An arginine on one of the strands of this target, a PaaI family thioesterase from Candidatus Thiosymbion oneisti, is met by both CDR1 and CDR3 of the starting nanobody. Everything here, structures and outcomes alike, comes from prediction rather than experiment.

Target: MSGEHSALSPIARCLRPPPPDAGVVVGGIYRYGDGVRADFLAPHEYQGHPGIVHGGVSAMLLDEVMGYAVVANQATHAITQRLRITYISPVPTGENHYLQAQLESFEGDFGVVLGNIFNQEGELLVTATGLFRLENDIAANFALRDSQTGIQPTPESRD

Starting nanobody: QVQLVESGGSLVQPGGSLRLSCAASGRTINIEYIGWFRQAPGKEREFVAAINWDGGSTNYADSAKGRFTLSRDNTKNTVYLQMNSLKPDDTAVYYCAAALEVDEDTGKFFYSYWGQGTQVTVSS

Modelled complex:
Amino acid sequence: MSGEHSALSPIARCLRPPPPDAGVVVGGIYRYGDGVRADFLAPHEYQGHPGIVHGGVSAMLLDEVMGYAVVANQATHAITQRLRITYISPVPTGENHYLQAQLESFEGDFGVVLGNIFNQEGELLVTATGLFRLENDIAANFALRDSQTGIQPTPESRD
Amino acid sequence: QVQLVESGGSLVQPGGSLRLSCAASGRTINIEYIGWFRQAPGKEREFVAAINWDGGSTNYADSAKGRFTLSRDNTKNTVYLQMNSLKPDDTAVYYCAAALEVDEDTGKFFYSYWGQGTQVTVSS
Repeated sequence: MSGEHSALSPIARCLRPPPPDAGVVVGGIYRYGDGVRADFLAPHEYQGHPGIVHGGVSAMLLDEVMGYAVVANQATHAITQRLRITYISPVPTGENHYLQAQLESFEGDFGVVLGNIFNQEGELLVTATGLFRLENDIAANFALRDSQTGIQPTPESRD
Repeated sequence: QVQLVESGGSLVQPGGSLRLSCAASGRTINIEYIGWFRQAPGKEREFVAAINWDGGSTNYADSAKGRFTLSRDNTKNTVYLQMNSLKPDDTAVYYCAAALEVDEDTGKFFYSYWGQGTQVTVSS
């Protein structure tokens, strides 16, 4: 029994269309396997070192696509609490790349998300893990944080 | 993304020693911590010990302190749990698990991948 959704059109799987005026070209974010995928080509303007996409641009793209891995699985938005990025190899400007992200586990209000940037040959260039907190009540969360400025959380025992 | 395989479980006498191995494969660069847990029949799974993937810091449950030692061989992507002075109460299935993230505010680890377990039996 192969997957029931293998015949879905790209439009039916689209979670976010490309922004009309995006400076960094992201071809939209859509469902892919158990996660999400976005294609991108970064113009020269987004370089850090000459010809190489600035690491901060890669981080921004990873954070955005990884957030949609939560949306795809939980039908809700999430706030990035932690993002750990490893830059394995340079990401050249002016070349096609793709990002894939997947929700790896979910416990309480937190999702652990994995995100990866690949070149078109399938080589891994950048990898990230992220801890995302679900936006079940974002207004209440902001109000609670504001009223409790200076409060330190008590460490939990480790499992 | 990550696969974990435990080995080294066996039958030992009280007071004996045993070394468990947790071999990691796949995208191990994303691992932040490896933890050991155990589950005796009829009991909840409990934490035993954890080590940073980089090999720097370790944490031990009170029941393990002074008797168990964690180490990592970075060249083999393997974590070892050396268990000394074993007691019948240490009888359990031992699991290793990989955490990719931690909540820095609470210190909670989020274990995303689990091994299949290895049986340790301590009896006279």

Numbering runs sequentially along each chain, not by an antibody scheme. That arginine is target R84, with R82 beside it and V112, L114, T129 and L131 offering nonpolar surface nearby. Both chains have an E104 and an F110, so watch whose is whose. Each mutation is in the binder, and each mutant is built on the current lead, initially the starting sequence.

## Mutant 1

With N59->Q, E101->F, V102->N and T106->G, this is predicted to be a worse binder than the current lead. Binder E101, in CDR3, forms salt bridges to target R82 and R84 and hydrogen bonds to T129 and the G130 backbone. Phenylalanine keeps much of the packing but none of those polar contacts. Positions 59 and 106 make no lasting contact and 102 only grazes the target, so I suspect 101, though nothing isolates it.

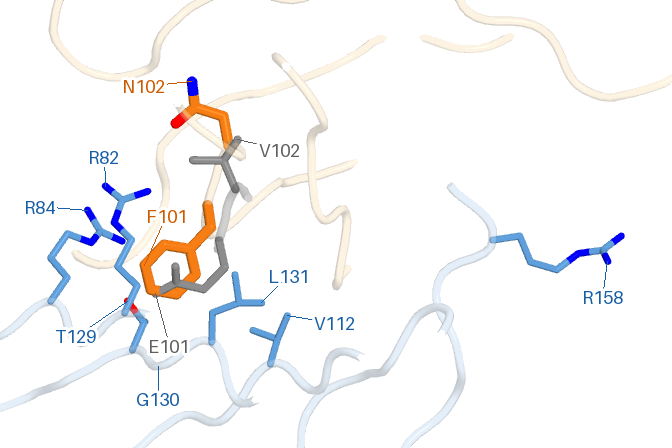
E101->F and V102->N near target R82, R84, T129 and L131, with old side chains gray, new ones orange and target residues blue. Each close-up shows one of several predicted models, with close polar atoms joined by dashes; only those that persist from model to model count as bonds in the text.

## Mutant 2

F110->W may make the binder less potent than the current lead. Binder F110, in CDR3, rests against target E107, F110, V112 and L131. Tryptophan keeps only V112 and L131, the pose moves, and binder E104 loses its salt bridge to target R82. The larger ring probably fits this patch poorly.

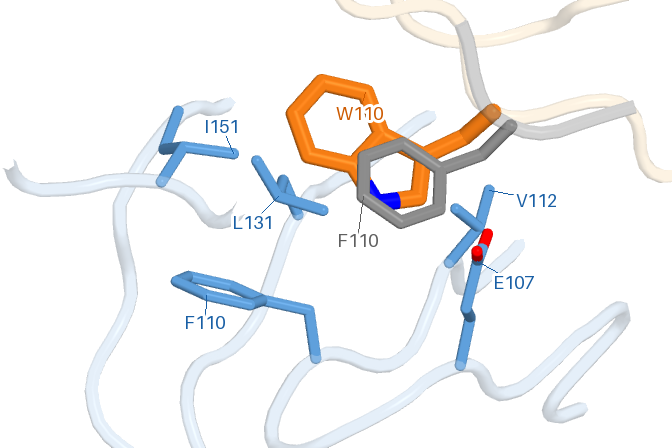
F110->W beside target E107, F110, V112 and L131.

## Mutant 3

My read on N30->Q is a probable loss in predicted affinity. In CDR1, either amide hydrogen bonds to target T127, packs against L114 and T129, and makes a backbone hydrogen bond to R84. Binder V102 even gains a backbone bond to target R82, so the contacts don't explain the drop.

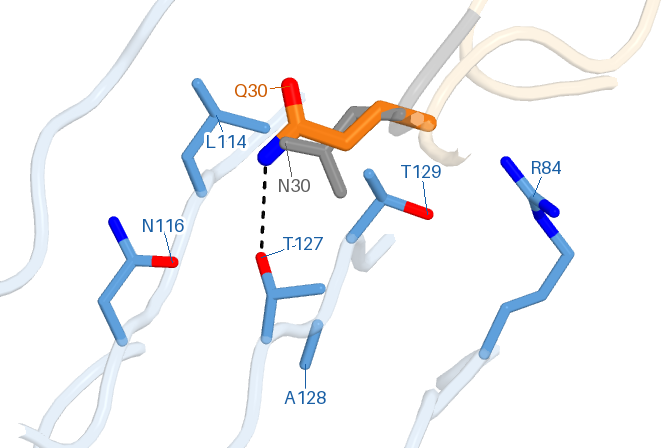
N30->Q among target R84, L114, T127 and T129.

## Mutant 4

Computed affinity after F109->Y turns out about unchanged. Neither ring at this CDR3 position holds a steady contact with the target, so the added hydroxyl seems to have little to do. I count it as a tie, and the current lead stays.

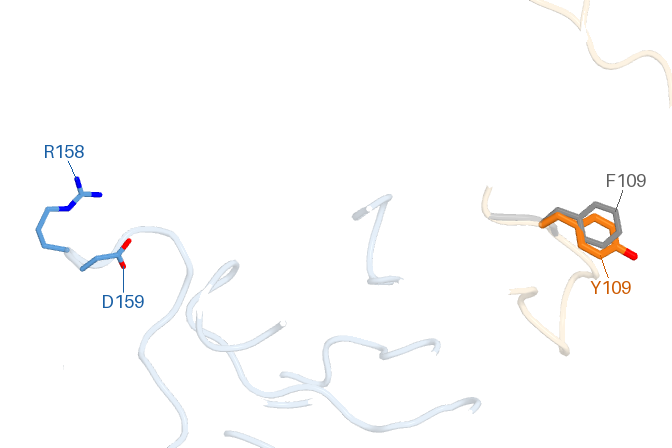
F109->Y with target R158 and D159.

## Mutant 5

If L100->F plus Y111->Q is tested, it should come out far behind the current lead. Binder L100, in CDR3, packs against target V112 and T129 while its backbone hydrogen bonds to R84; Y111 has no stable contact. The model cannot place this mutant reliably. A rigid ring might crowd the leucine's spot, but losing Y111 could also disturb the loop.

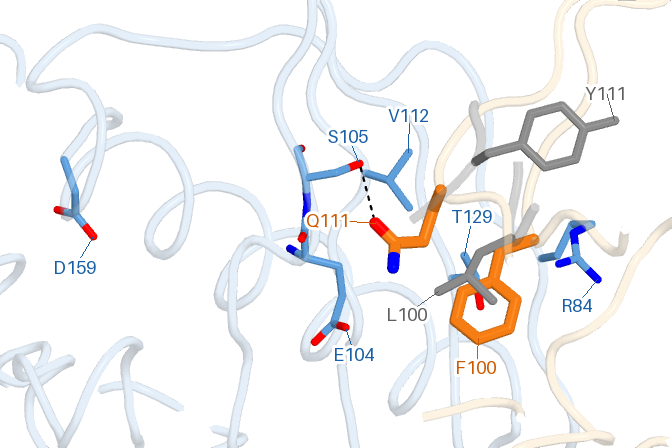
L100->F and Y111->Q with target R84, V112 and T129.

## Mutant 6

I'd call E101->M with V102->P a predicted loser for binding. Methionine retains most of the glutamate's packing without its polar bonds, and proline makes a backbone hydrogen bond to target R82. The binder shifts, however: its E32 and E104 lose their salt bridges to R82, and L100 its backbone bond to R84. Proline may be constraining the loop, but either mutation could be responsible.

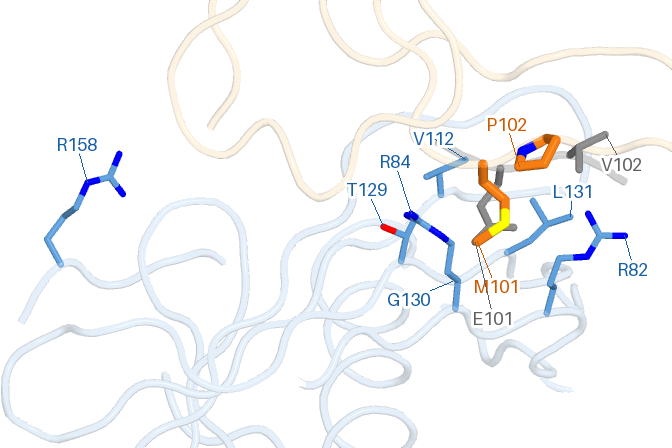
E101->M and V102->P near target R82, R84, T129 and L131.

## Mutant 7

The D105->N mutant is modelled as a better binder than the current lead. This CDR3 residue only brushes target Q81, before and after, so the contacts offer no explanation. Removing a charge from an acidic stretch of loop might help, but that is a guess. N105 is carried forward.

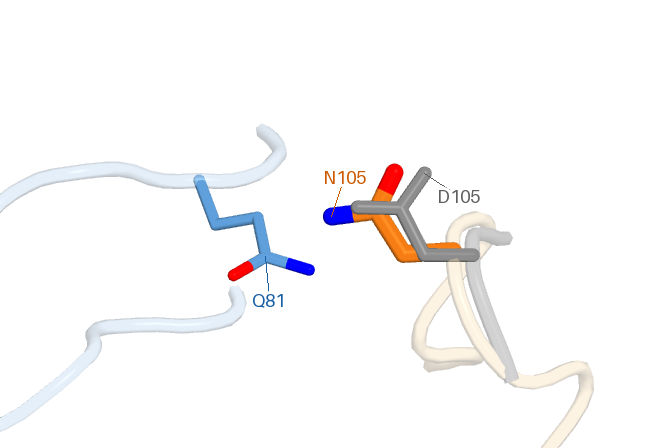
D105->N beside target Q81, with the old binder overlaid on the new pose.

## Mutant 8

D103->V with Y113->R is expected to leave the binder less potent than the current lead. In CDR3, valine trades a hydrogen bond to target Q81 for packing on target F110 and L131, and arginine turns a hydrogen bond to target E104 into a salt bridge. Both sound reasonable, yet the pose changes, costing binder E32 its salt bridge to target R84 and L100 its packing on V112. Gains around target E104 and E107 apparently don't compensate.

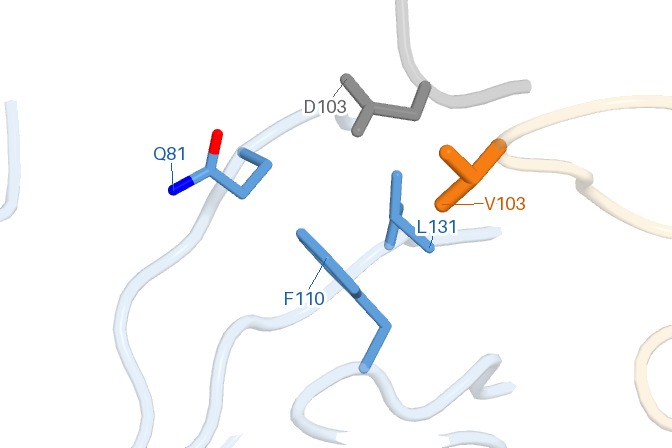
D103->V near target Q81, F110 and L131.

## Mutant 9

For R27->S, my read of the prediction is no real difference. The CDR1 arginine leans on target L124, and serine gives that up, which suggests this peripheral contact is worth little. The current lead keeps R27.

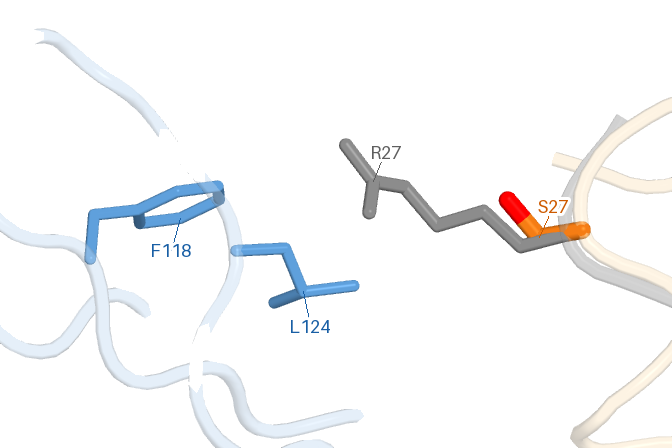
R27->S with target F118 and L124.

## Mutant 10

Predicted affinity following I29->L and L100->F is far lower. Binder residue 29, in CDR1, moves from target T86 to I88. F100 keeps the backbone bond to R84 but packs on T129 instead of V112, and in the altered pose binder E101 loses its salt bridge to R84. F100 is common to this mutant and mutant 5, making it the likelier cause, though it never appears alone.

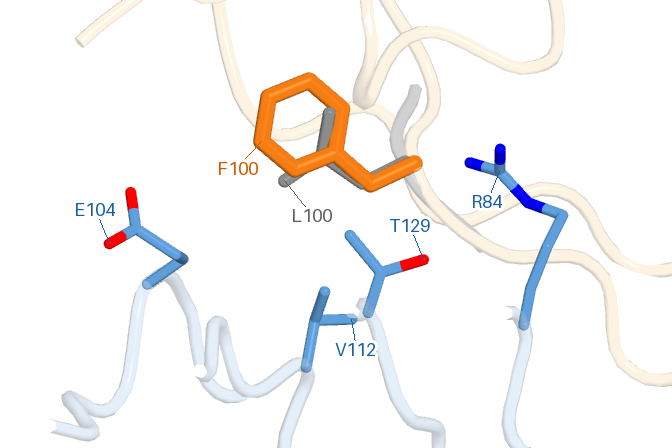
L100->F among target R84, E104, V112 and T129.

## Mutant 11

G55->S with E101->M should come out ahead of the current lead in a binding test. Position 55, in CDR2, stays clear of the target. Methionine gives up the salt bridges and hydrogen bonds but still packs against target R82, V112, T129, G130 and L131. Binder I29 gains contact with target I88 and T127, and V102 a backbone bond to R82, while N30 and L100 lose some packing.

So the charge at 101 looks dispensable, perhaps because burying a carboxylate costs about what its bonds repay. The different companion mutations presumably explain the contrast with mutant 6. Both S55 and M101 are carried forward.

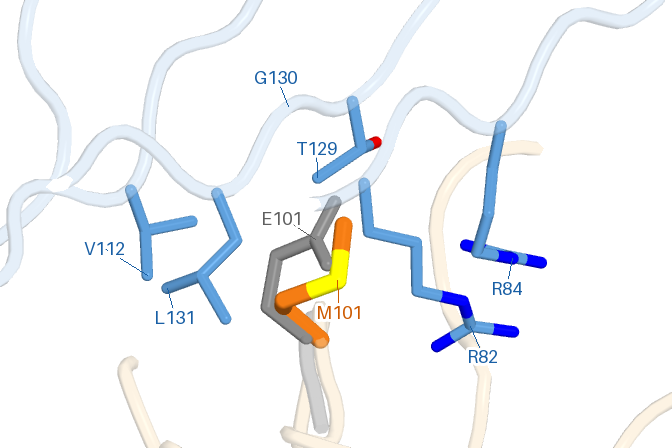
E101->M against target R82, V112, T129 and L131, with the old binder overlaid on the new pose.

## Mutant 12

I'd call N59->W, L100->Y, M101->A and Y113->V a losing set for predicted binding. Tyrosine at 100 spreads over target E104, V112, L114 and T129, and its backbone bond goes to T129 in place of R84. A101 touches only L131, V113 loses the hydrogen bond to target E104, and W59 stays out of contact. The binder also moves, breaking the salt bridge from its E32 to target R84. Another aromatic at 100 is suspicious, but the blame can't be assigned.

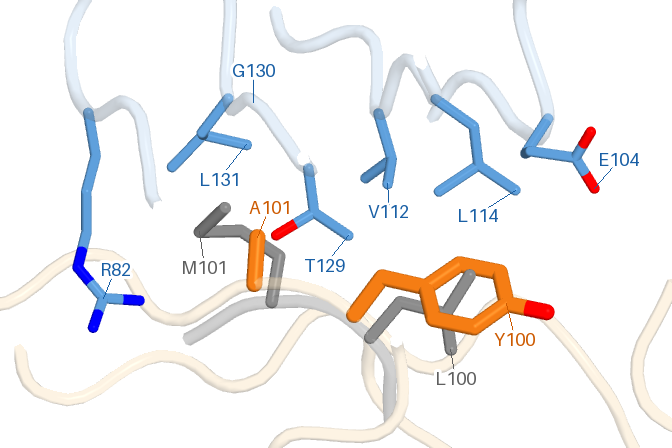
L100->Y and M101->A near target E104, V112, L114, T129 and L131.

## Mutant 13

The G107->Y mutant is computed to bind worse than the current lead. Neither residue makes a lasting target contact, yet the pose shifts and binder I29 leaves target T127. Glycine permits backbone angles that tyrosine disfavors, so the effect may come through the shape of CDR3.

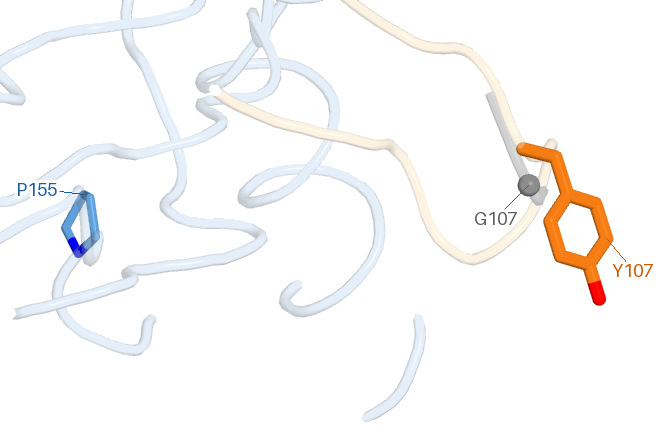
G107->Y with target P155.

## Mutant 14

R27->S, M101->A, E104->L and F109->I together may make the binder more potent than the current lead. Alanine packs on just target V112 and L131, and leucine lies against R82 without the glutamate's salt bridge. S27 and I109 drop contacts that were already faint. As the pose adjusts, binder L100 regains target V112 and adds a backbone bond to T129, and N30 packs on T129 again, though D103 loses its bond to Q81 and I29 leaves T127.

A small residue at 101 may let its neighbors settle closer. But A101 was also in mutant 12, with tyrosine beside it, so the credit belongs to the combination. All four mutations are carried forward.

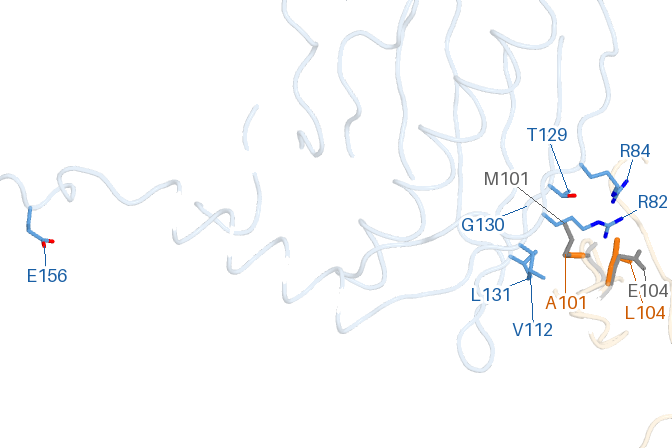
M101->A and E104->L near target R82, V112, T129 and L131.

## Mutant 15

My read on N30->Y, I31->V, L100->A and D103->N is a large loss in predicted affinity. No dependable pose emerges, so I can only reason from the old contacts. Tyrosine replaces the small amide bonded to target T127, and alanine removes most of the side chain covering V112 and T129. Either could be costly, as could the subtler changes at binder 31, near target R84, and 103, on L131.

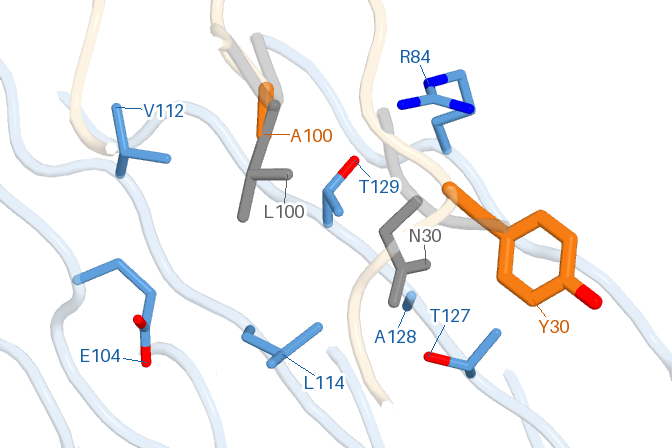
N30->Y and L100->A, overlaid on the earlier pose, near target R84, V112, T127 and T129.

## Mutant 16

Modelled affinity after E32->Y, V102->Y, L104->W and K108->N comes out much lower. This removes the charges that pair binder E32 with target R82 and R84, and binder K108 with target E107. It also puts bulky rings at 102 and 104, both next to R82. The model finds no convincing placement, and the causes can't be separated.

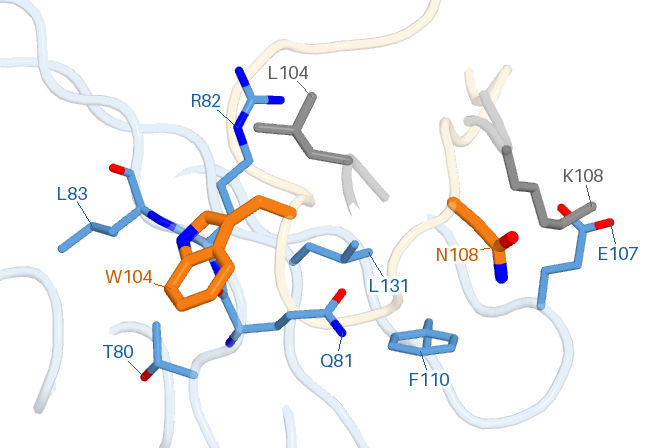
K108->N and L104->W, overlaid on the earlier pose, near target R82, E107 and F110.

## Mutant 17

E32->S, if tested, should fall far behind the current lead. This CDR1 glutamate forms salt bridges with target R82 and R84, and serine has neither the charge nor the reach. That change alone leaves the pose uncertain. With the acids at binder 101 and 104 gone, E32 is the arginines' remaining salt-bridge partner, which probably explains the sensitivity.

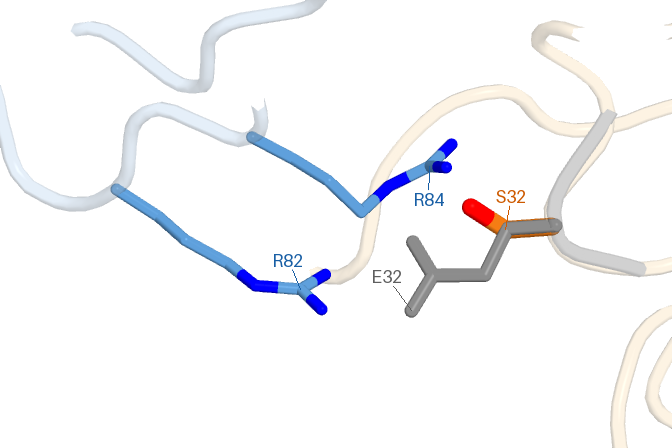
E32->S, overlaid on the earlier pose, beside target R82 and R84.

## Mutant 18

I'd call D103->P a heavy loser in predicted binding. Binder D103 only packs against target L131, yet the proline mutant has no trustworthy pose. That contact seems too modest to explain it. Proline removes a backbone NH and restricts the chain, so I suspect it distorts CDR3.

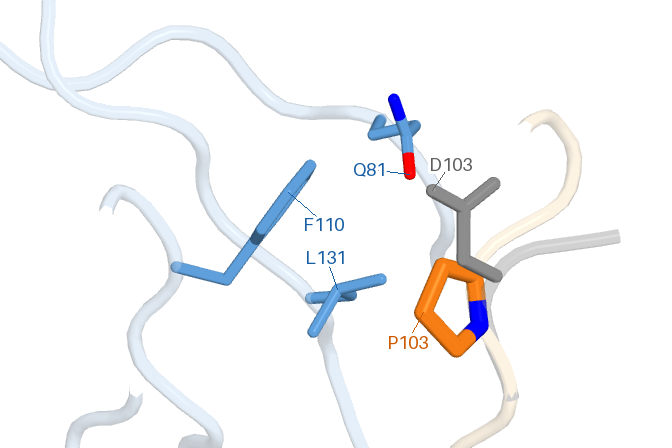
D103->P near target Q81, F110 and L131.

## What this target wants

The best design overall is mutant 14, which carries R27->S, G55->S, E101->A, E104->L, D105->N and F109->I. It is predicted to bind far better than the start, with a confidently modelled interface.

Final nanobody: QVQLVESGGSLVQPGGSLRLSCAASGSTINIEYIGWFRQAPGKEREFVAAINWDSGSTNYADSAKGRFTLSRDNTKNTVYLQMNSLKPDDTAVYYCAAALAVDLNTGKIFYSYWGQGTQVTVSS

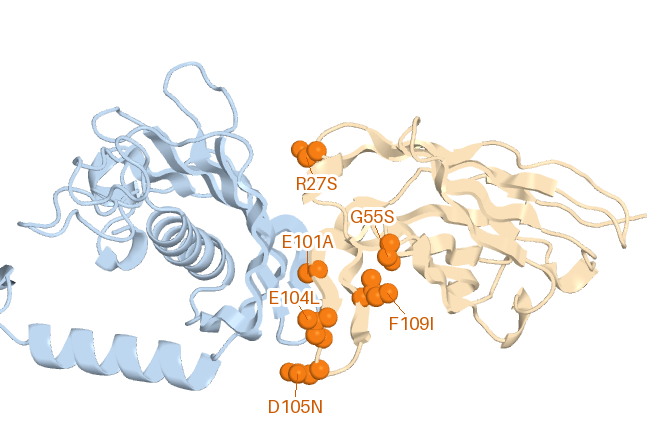
The final complex, with the target pale blue, the binder pale orange and side chains that differ from the start as orange spheres.

The predictions favor an acid at binder 32 facing target R82 and R84, plus backbone hydrogen bonds to those arginines from binder 30, 100 and 102. Further acids look optional: alanine at 101, leucine at 104 and asparagine at 105 all appear in the best design.

Over target V112, T129 and L131, they favor nonpolar side chains of the right size, with leucine at binder 100 and phenylalanine rather than tryptophan at 110. Asparagine is preferred to glutamine at binder 30, by target T127. At the edge, binder K108 pairs with target E107, S112 with target S105 and Y113 with target E104, though none was changed alone.

Binder 27 and 109 appear tolerant. The predictions argue against losing E32, putting aromatics at 100, and reshaping CDR3 with proline at 103 or tyrosine at 107.